Target, the divalent-cation tolerance protein CutA from Alcaligenes endophyticus: MADNEQKNSTYDFSLTINELDSNAVLLVMTTVPDMMLAKRIAHYIVEEGLAACANLGQVGLSMYMWQGELQGSEEVSLTFKTTVARVPELAERLRSLHPYELPELLCVPVLGGYASYIDWVRTSTAAS

Starting binder, a nanobody: EVQLVESGGGLVQAGGSLRLSCVASGISVSRPGLAWYRQPPGNERDWVATIGYDEIIYADSVKGRFTVSRDNAKNTLYLQMNSLEPEDTATYYCWDTNTNIWGQGTLVTVSS

Computed backbone of the complex, before any changes:
């Protein structure tokens, strides 16, 4: 990046994170409390073209602090493959369907992959 | 303390209708996260419907026949069951997904 300060530092641990273009592929991650609900949500999201596909995990245990107490809940992980451009609509759709007061929604950029697969994700989520 | 109490179960003939109630205390039915499940005799609990933020999501087996509604003044969740079939025979439970609290259930028997 722009280290033009005329001064050598022994170590600079600054991170530079490039902005993603609207066509970049992302993983969008959430968790839901039930497998049948997860299947239904995934169905809506993929059928509506908001993601190219959904991966559903096995039922697992999530542990977290909530309102001062340690909680444990069985949950199903949902991972959607989509593009930056679709994230606002995908996020709103997930929020509208999600049963939690504060649902998880995290976005993870995809560094790269097989070109044909990346293209498939882009074309599957293109606005019509 | 969160409590959920179901009622309204009973014996009904096939093709009939029944409305179940789930009275909540300690949480509001106006927020998302309440769900209906059922447990047929000798089987595992099956999902029936879940209340999301803006939508109610139904299992395929009940879609078009069952309707969830709420009465905020009574803090009560309802399940209206129409066109009942013998396969709908089960103990019906409400569940709060946010606190993981279940009600005690109410039995629905659909005779042929």
């Amino acid at each position: 990046m722009a280290d033009n300060e005329q001064k050598n530092s022994t170590y600079d641990f600054s991170l530079t994170i490039n902005e993603l273009d609207s066509n970049a592929v992302l993983l969008v991650m959430t968790t839901v409390p039930d497998m049948m609900l997860a299947k239904r949500i995934a169905h809506y999201i993929v059928e509506e073209g908001l993601a190219a596909c959904a991966n559903l995990g096995q039922v697992g245990l999530s542990m977290y602090m909530w309102q001062g107490e340690l909680q444990g809940s069985e949950e199903v992980s949902l991972t959607f493959k989509t593009t930056v451009a679709r994230v606002p609509e995908l996020a709103e759709r997930l929020r509208s369907l999600h049963p939690y007061e504060l649902p998880e929604l995290l976005c993870v950029p995809v560094l790269g992959g097989y070109a044909s697969y990346i293209d498939w994700v882009r074309t599957s989520t293109a606005a019509s | 303390e969160v409590q959920l109490v179901e009622s309204g179960g009973g014996l009904v003939q096939a093709g009939g209708s029944l409305r179940l109630s789930c009275v909540a205390s300690g949480i509001s039915v106006s927020r998302p996260g309440l769900a209906w499940y059922r447990q047929p005799p000798g089987n595992e609990r099956d999902w029936v419907a879940t209340i999301g933020y803006d939508e109610i999501i139904y299992a395929d087996s009940v879609k078009g026949r069952f309707t969830v509604s709420r009465d905020n003044a009574k803090n009560t969740l309802y399940l209206q069951m129409n066109s009942l079939e013998p396969e709908d025979t089960a103990t019906y439970y409400c569940w709060d997904t946010n606190t993981n609290i279940w009600g005690q259930g109410t039995l629905v028997t659909v005779s042929s």

The site on CutA centres on a helix (E92 to L97) and the loop after it (H98 to E101), flanked by P33, D34 and a helix bearing M36, L37 and R40. Numbering is sequential along each chain, with no antibody scheme. All structures and effects on binding are a model's predictions, not measurements. Each mutant is built on and compared with the baseline, the best design so far, and swaps always name binder residues.

## Mutant 1: G33R and I57R

G33 in CDR1 hydrogen-bonds backbone to backbone with target P99, and I57 in CDR2 packs against target L37, R40 and L97. Per the model, binding after these swaps moves downward. The mutant has no reliable placement. Crowding at 33 or repulsion from target R40 could be responsible, but the swaps cannot be separated.

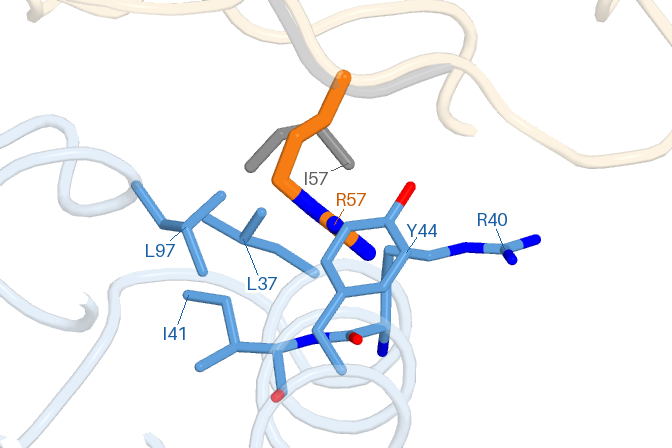
I57R overlaid on the earlier pose near target L37, R40 and L97, with the old side chain gray, the new orange and target residues blue. These views use one predicted model apiece and draw its polar contacts as dashes; a bond that most other predictions lack is treated as absent in the text.

## Mutant 2: Y53N

Y53 in CDR2 lies against target R95, S96 and E101 and bonds to the backbone of S96, H98 and E101. The swap renders the binder far more potent in the prediction, and becomes the baseline. N53 gives up E101 but adds hydrogen bonds to the target backbone at R95, H98 and Y100. An amide probably suits this exposed backbone better than a bulky ring. Binder P32 gains contact with target E101, while binder N98 loses its backbone bonds.

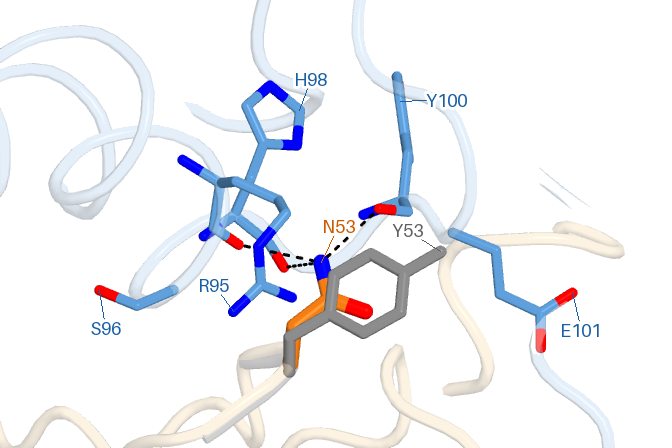
Y53N with target R95, S96, H98 and Y100, the old binder overlaid on the new pose.

## Mutant 3: P32L

P32 in CDR1 rests on target P99 and E101. Under P32L, predicted binding is much worse. Leucine finds no lasting contact, and binder R31 and E55 each lose an interaction. Proline likely holds CDR1 in a shape that fits the target loop.

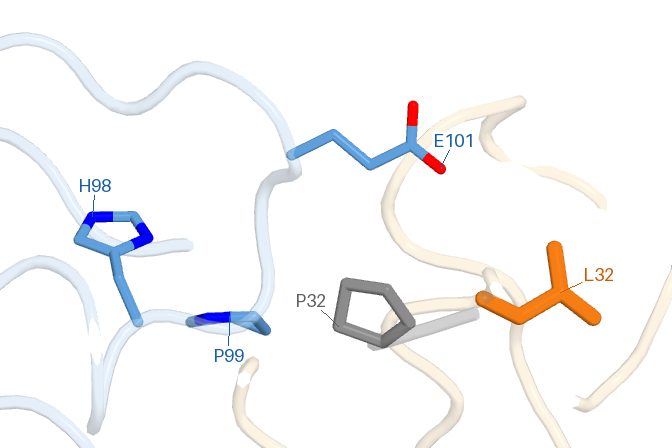
P32L beside target H98, P99 and E101.

## Mutant 4: R31K and G52N

R31 in CDR1 packs against target E101 and forms a salt bridge with it, while G52 in CDR2 only grazes target S96 to P99. Modelled binding moves downward. K31 still touches E101 but lacks the bridge. N52 presses on target L97, H98 and P99, and binder T50 and E55 each lose a contact. Either the missing bridge or crowding at 52 may be the cost.

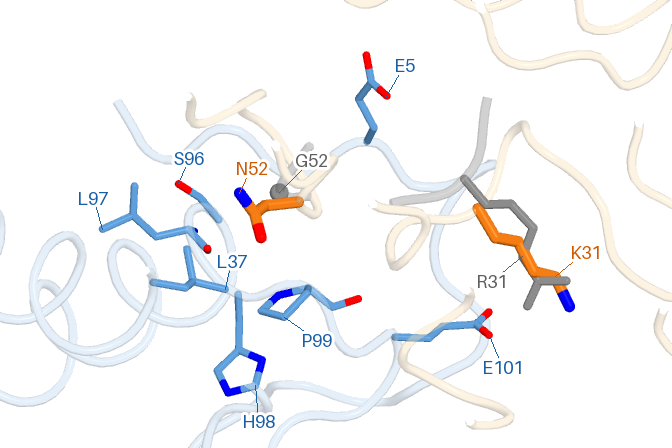
R31K and G52N with target L97, H98, P99 and E101.

## Mutant 5: S28A

S28 in CDR1 has no stable contact with the target. The swap leaves the binder about as potent as before in the model, and the baseline stands. Alanine makes no lasting contact either, so the hydroxyl seems dispensable.

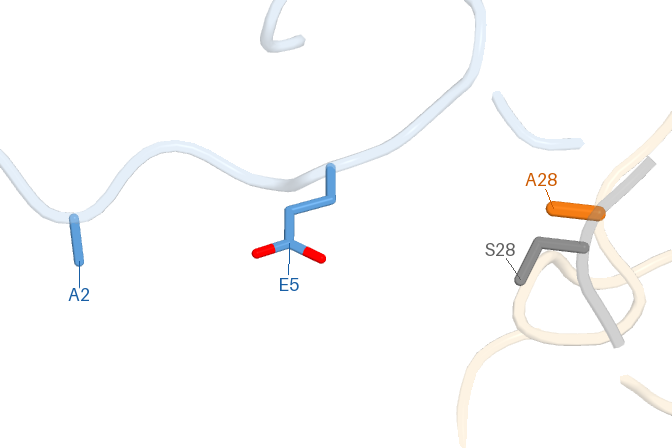
S28A with target A2 and E5.

## Mutant 6: R31G

This swap removes the arginine that pairs with target E101. Under it, computed binding is much worse. The model cannot place the binder with confidence, which suggests that the salt bridge is an anchor, though glycine may also loosen CDR1.

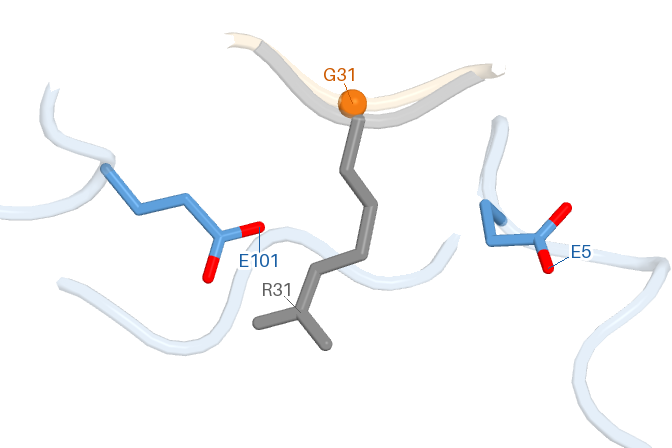
R31G overlaid on the earlier pose, with target E5 and E101.

## Mutant 7: T50P

T50 in CDR2 sits against target L37 and P99. Per the model, binding moves sharply downward. No dependable pose emerges. Proline lacks a backbone NH and probably distorts the strand leading into CDR2.

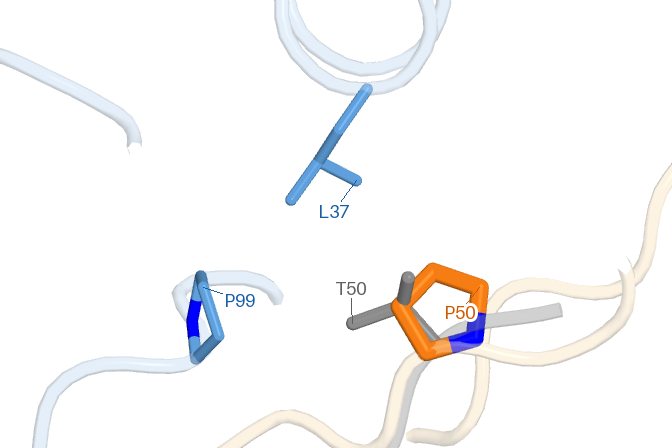
T50P with target L37 and P99.

## Mutant 8: I57Y

I57 covers target L37, R40 and L97. The swap renders the binder less potent in the prediction. Tyrosine keeps those partners, reaches target Y44 and bonds to the L97 backbone, but binder P32 and T50 lose target P99, and binder Y37 stops packing on target D34. The larger ring seems to push the rest of the interface out of place.

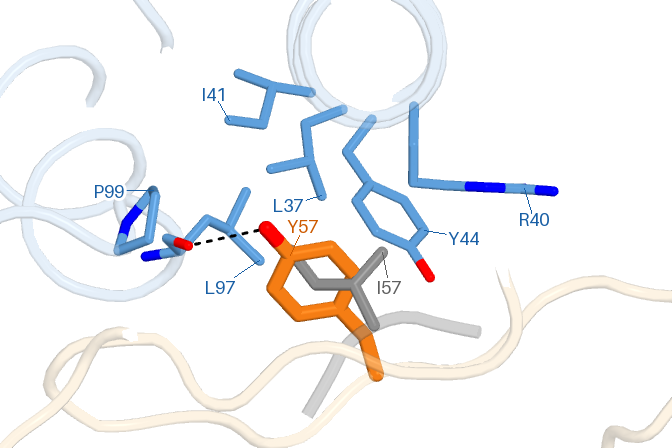
I57Y among target L37, R40, Y44 and L97.

## Mutant 9: R31T and N98D

R31 bridges to target E101, and N98 in CDR3 only brushes target P99 to E101. Under these swaps, predicted binding is worse. The binder takes a different pose, with T31 making no stable contact and D98 pairing with target R40 and Y44. A lost anchor and a new charge could both drive the shift.

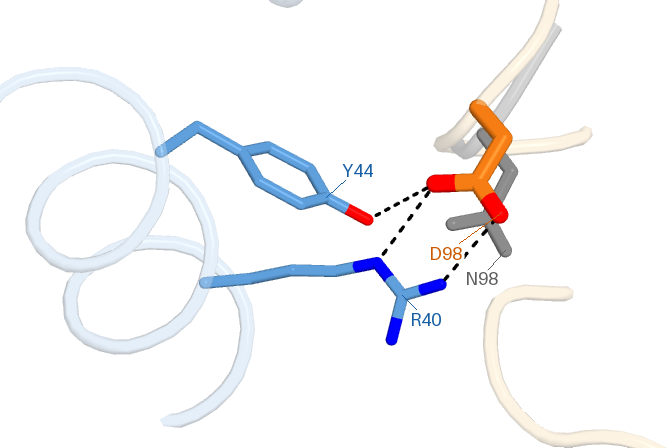
N98D with target R40 and Y44, the old binder overlaid on the new pose.

## Mutant 10: G33S

G33 meets target P99 through a backbone hydrogen bond. Modelled binding moves downward. Serine keeps the bond, so the contacts do not explain the drop. Glycine's small size or backbone freedom may matter.

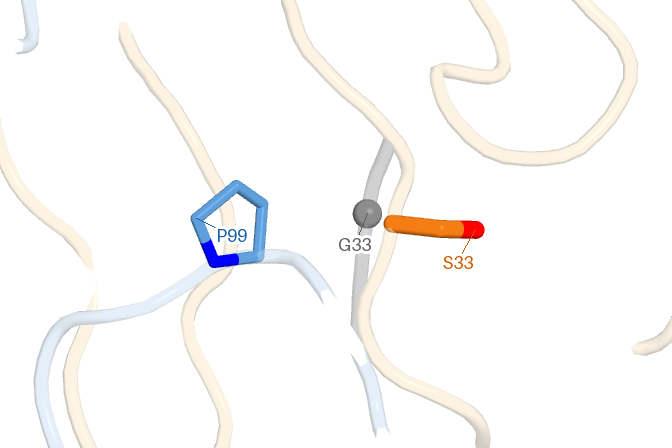
G33S beside target P99.

## Mutant 11: S28Y and G33S

S28 has no lasting partner, and G33 bonds to the backbone of target P99. The pair renders the binder less potent in the model. Y28 gains no stable contact and S33 keeps the bond. G33S alone also loses ground, so it may account for this result.

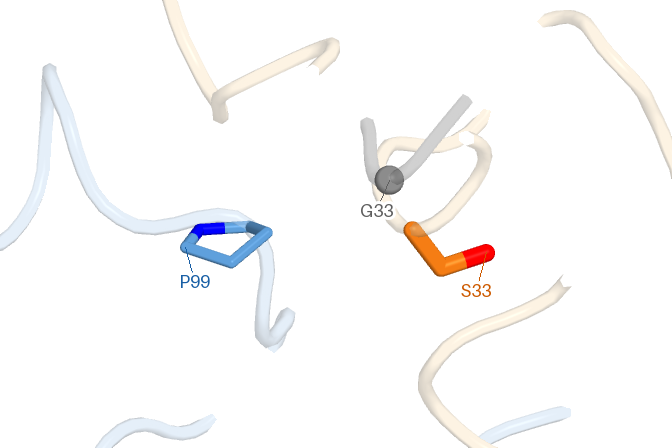
G33S with target P99.

## Mutant 12: N100R

Binder N100 in CDR3 makes no consistent contact with the target. Under N100R, predicted binding is better, and this mutant becomes the baseline. Arginine hydrogen-bonds to target Y100 and the backbone of target E74. Its length likely lets it reach a strand that asparagine cannot.

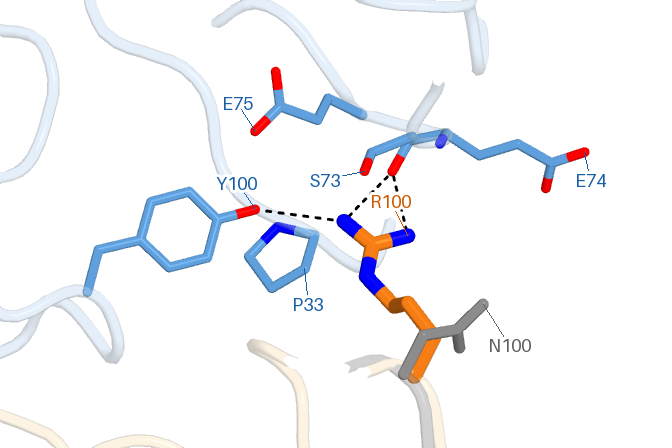
N100R with target S73, E74, E75 and Y100.

## Mutant 13: N53Q and T97A

N53 bonds to the target backbone at R95, S96, H98 and Y100, and T97 in CDR3 leans on target P33. Per the model, binding moves upward, and both swaps join the baseline. Q53 trades the R95 bond for one to the E101 backbone, and A97 packs against target Y100. Binder N98 regains its bonds to target P99 and E101, and binder W47 picks up target D34. A longer amide, a smaller residue at 97, or both may let the loops settle closer.

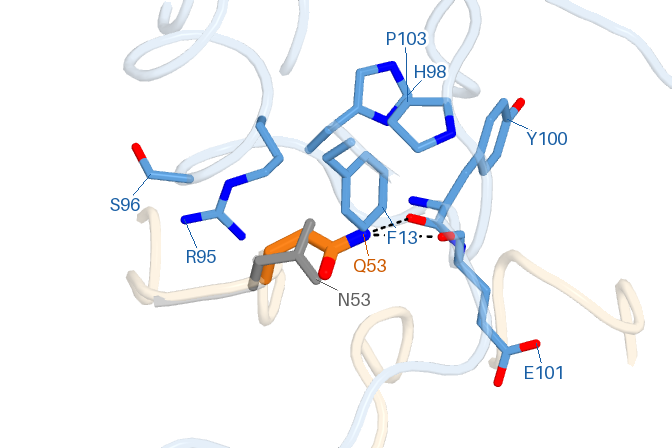
N53Q with target R95, S96, Y100 and E101, the old binder overlaid on the new pose.

## Mutant 14: A97F

A97 touches target Y100. The swap is predicted to render the binder less potent. Phenylalanine lies on target P33, D34 and P99 instead, while binder W95 loses target P33 and binder N98 loses its backbone bonds. The ring probably displaces its CDR3 neighbours.

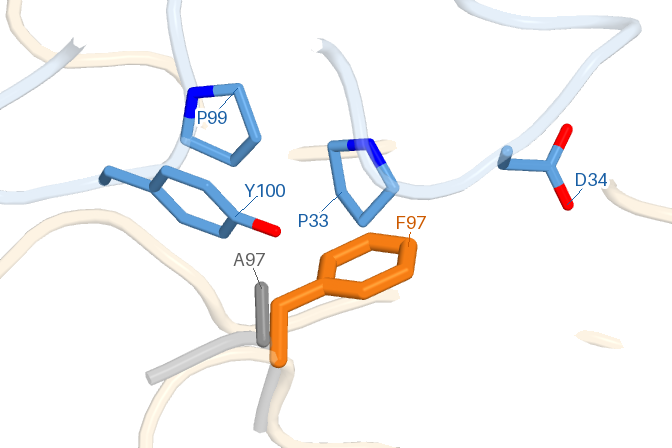
A97F among target P33, D34, P99 and Y100.

## Mutant 15: Q53T

Q53 packs against target R95 and S96, and its side chain reaches the backbone of target Y100 and E101. Under Q53T, computed binding is worse. Threonine bonds to the target backbone at R95 and H98 but misses Y100 and E101, and binder P32 loses E101. It seems too short to reach Y100, as both amides do.

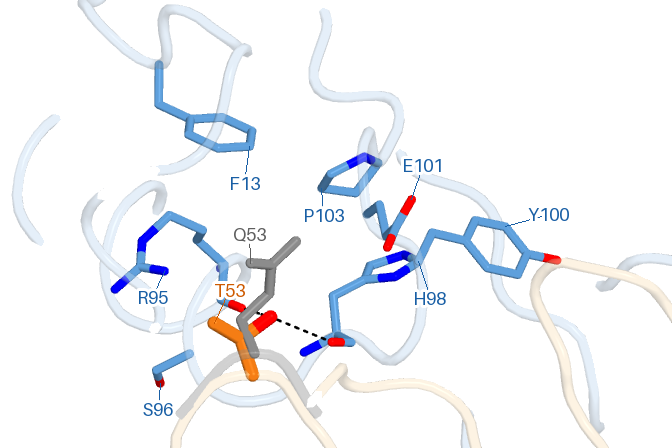
Q53T with target R95, H98, Y100 and E101.

## Mutant 16: T50P

In the current baseline, T50 still packs against target L37 and P99. Modelled binding moves sharply downward. Proline only skims L37, binder P32 loses target P99, and binder Y37 and W47 stop packing on target D34. Strand distortion is again the likely cause.

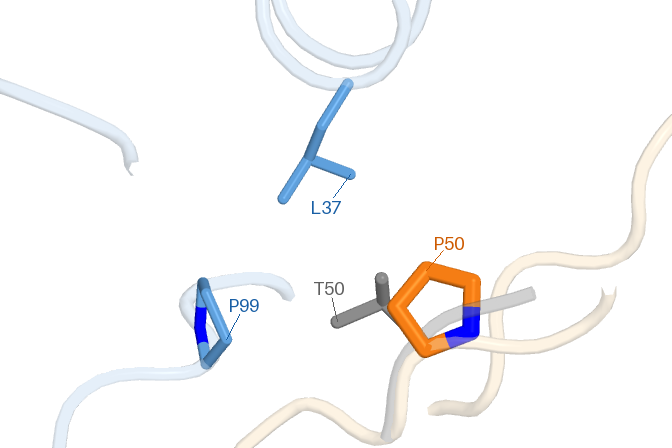
T50P beside target L37 and P99.

## Mutant 17: P32Y

P32 contacts target P99 and E101. The swap renders the binder less potent in the prediction. Tyrosine packs against target Y100 and E101, but binder G33 loses its bond to P99. As with leucine, CDR1 probably loses the shape that proline sets.

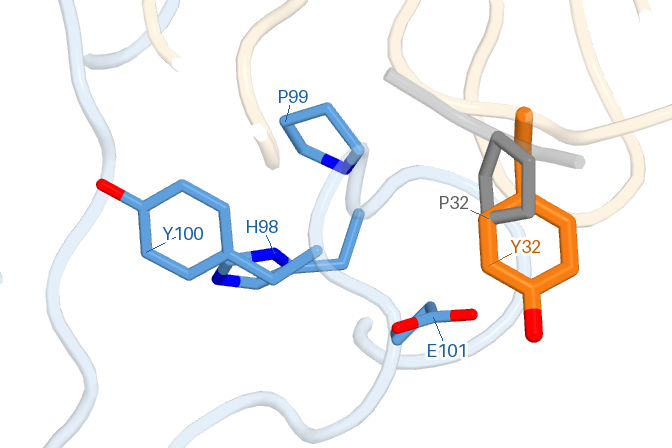
P32Y with target P99, Y100 and E101.

## The resulting design

The best design carries Y53Q, T97A and N100R. Its interface is modelled with confidence, and it is predicted to bind far better than the start.

Its sequence: EVQLVESGGGLVQAGGSLRLSCVASGISVSRPGLAWYRQPPGNERDWVATIGQDEIIYADSVKGRFTVSRDNAKNTLYLQMNSLEPEDTATYYCWDANTRIWGQGTLVTVSS

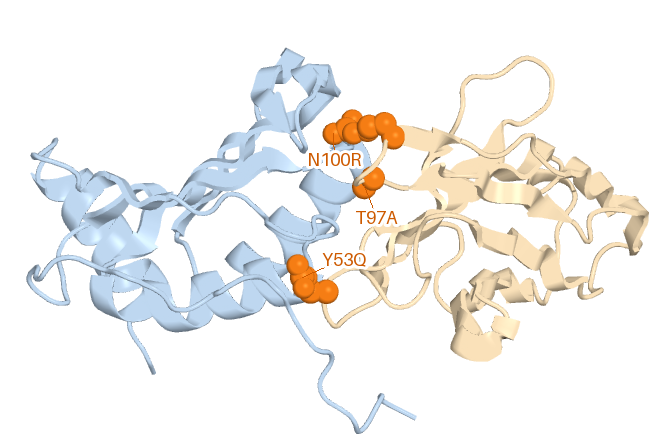
The final complex, with the target pale blue, the binder pale orange and side chains changed from the start as orange spheres.

## What CutA wants from a binder

The predictions favor a close fit to the target backbone from R95 to E101. At binder 53 that means an amide, with asparagine ahead of tyrosine and glutamine ahead of threonine. Glutamine's edge over asparagine is seen only together with T97A. In CDR1, they favor R31 for its salt bridge to target E101, and P32 and G33 against target P99.

Compact side chains suit binder 50 (threonine), 57 (isoleucine) and 97 (alanine), while a long arginine at 100 reaches target E74 and Y100. Binder D54, E55 and D60 pair with target R95, R93 and R40, and binder Y37, W47 and W95 cover the patch around target P33 and D34, though none of these is varied here.

The predictions argue against proline at 50, aromatic rings at 53, 57 or 97, and replacing binder residues 31 to 33. Position 28 offers no apparent gain, and extra contacts tend not to pay when they cost neighbouring residues theirs.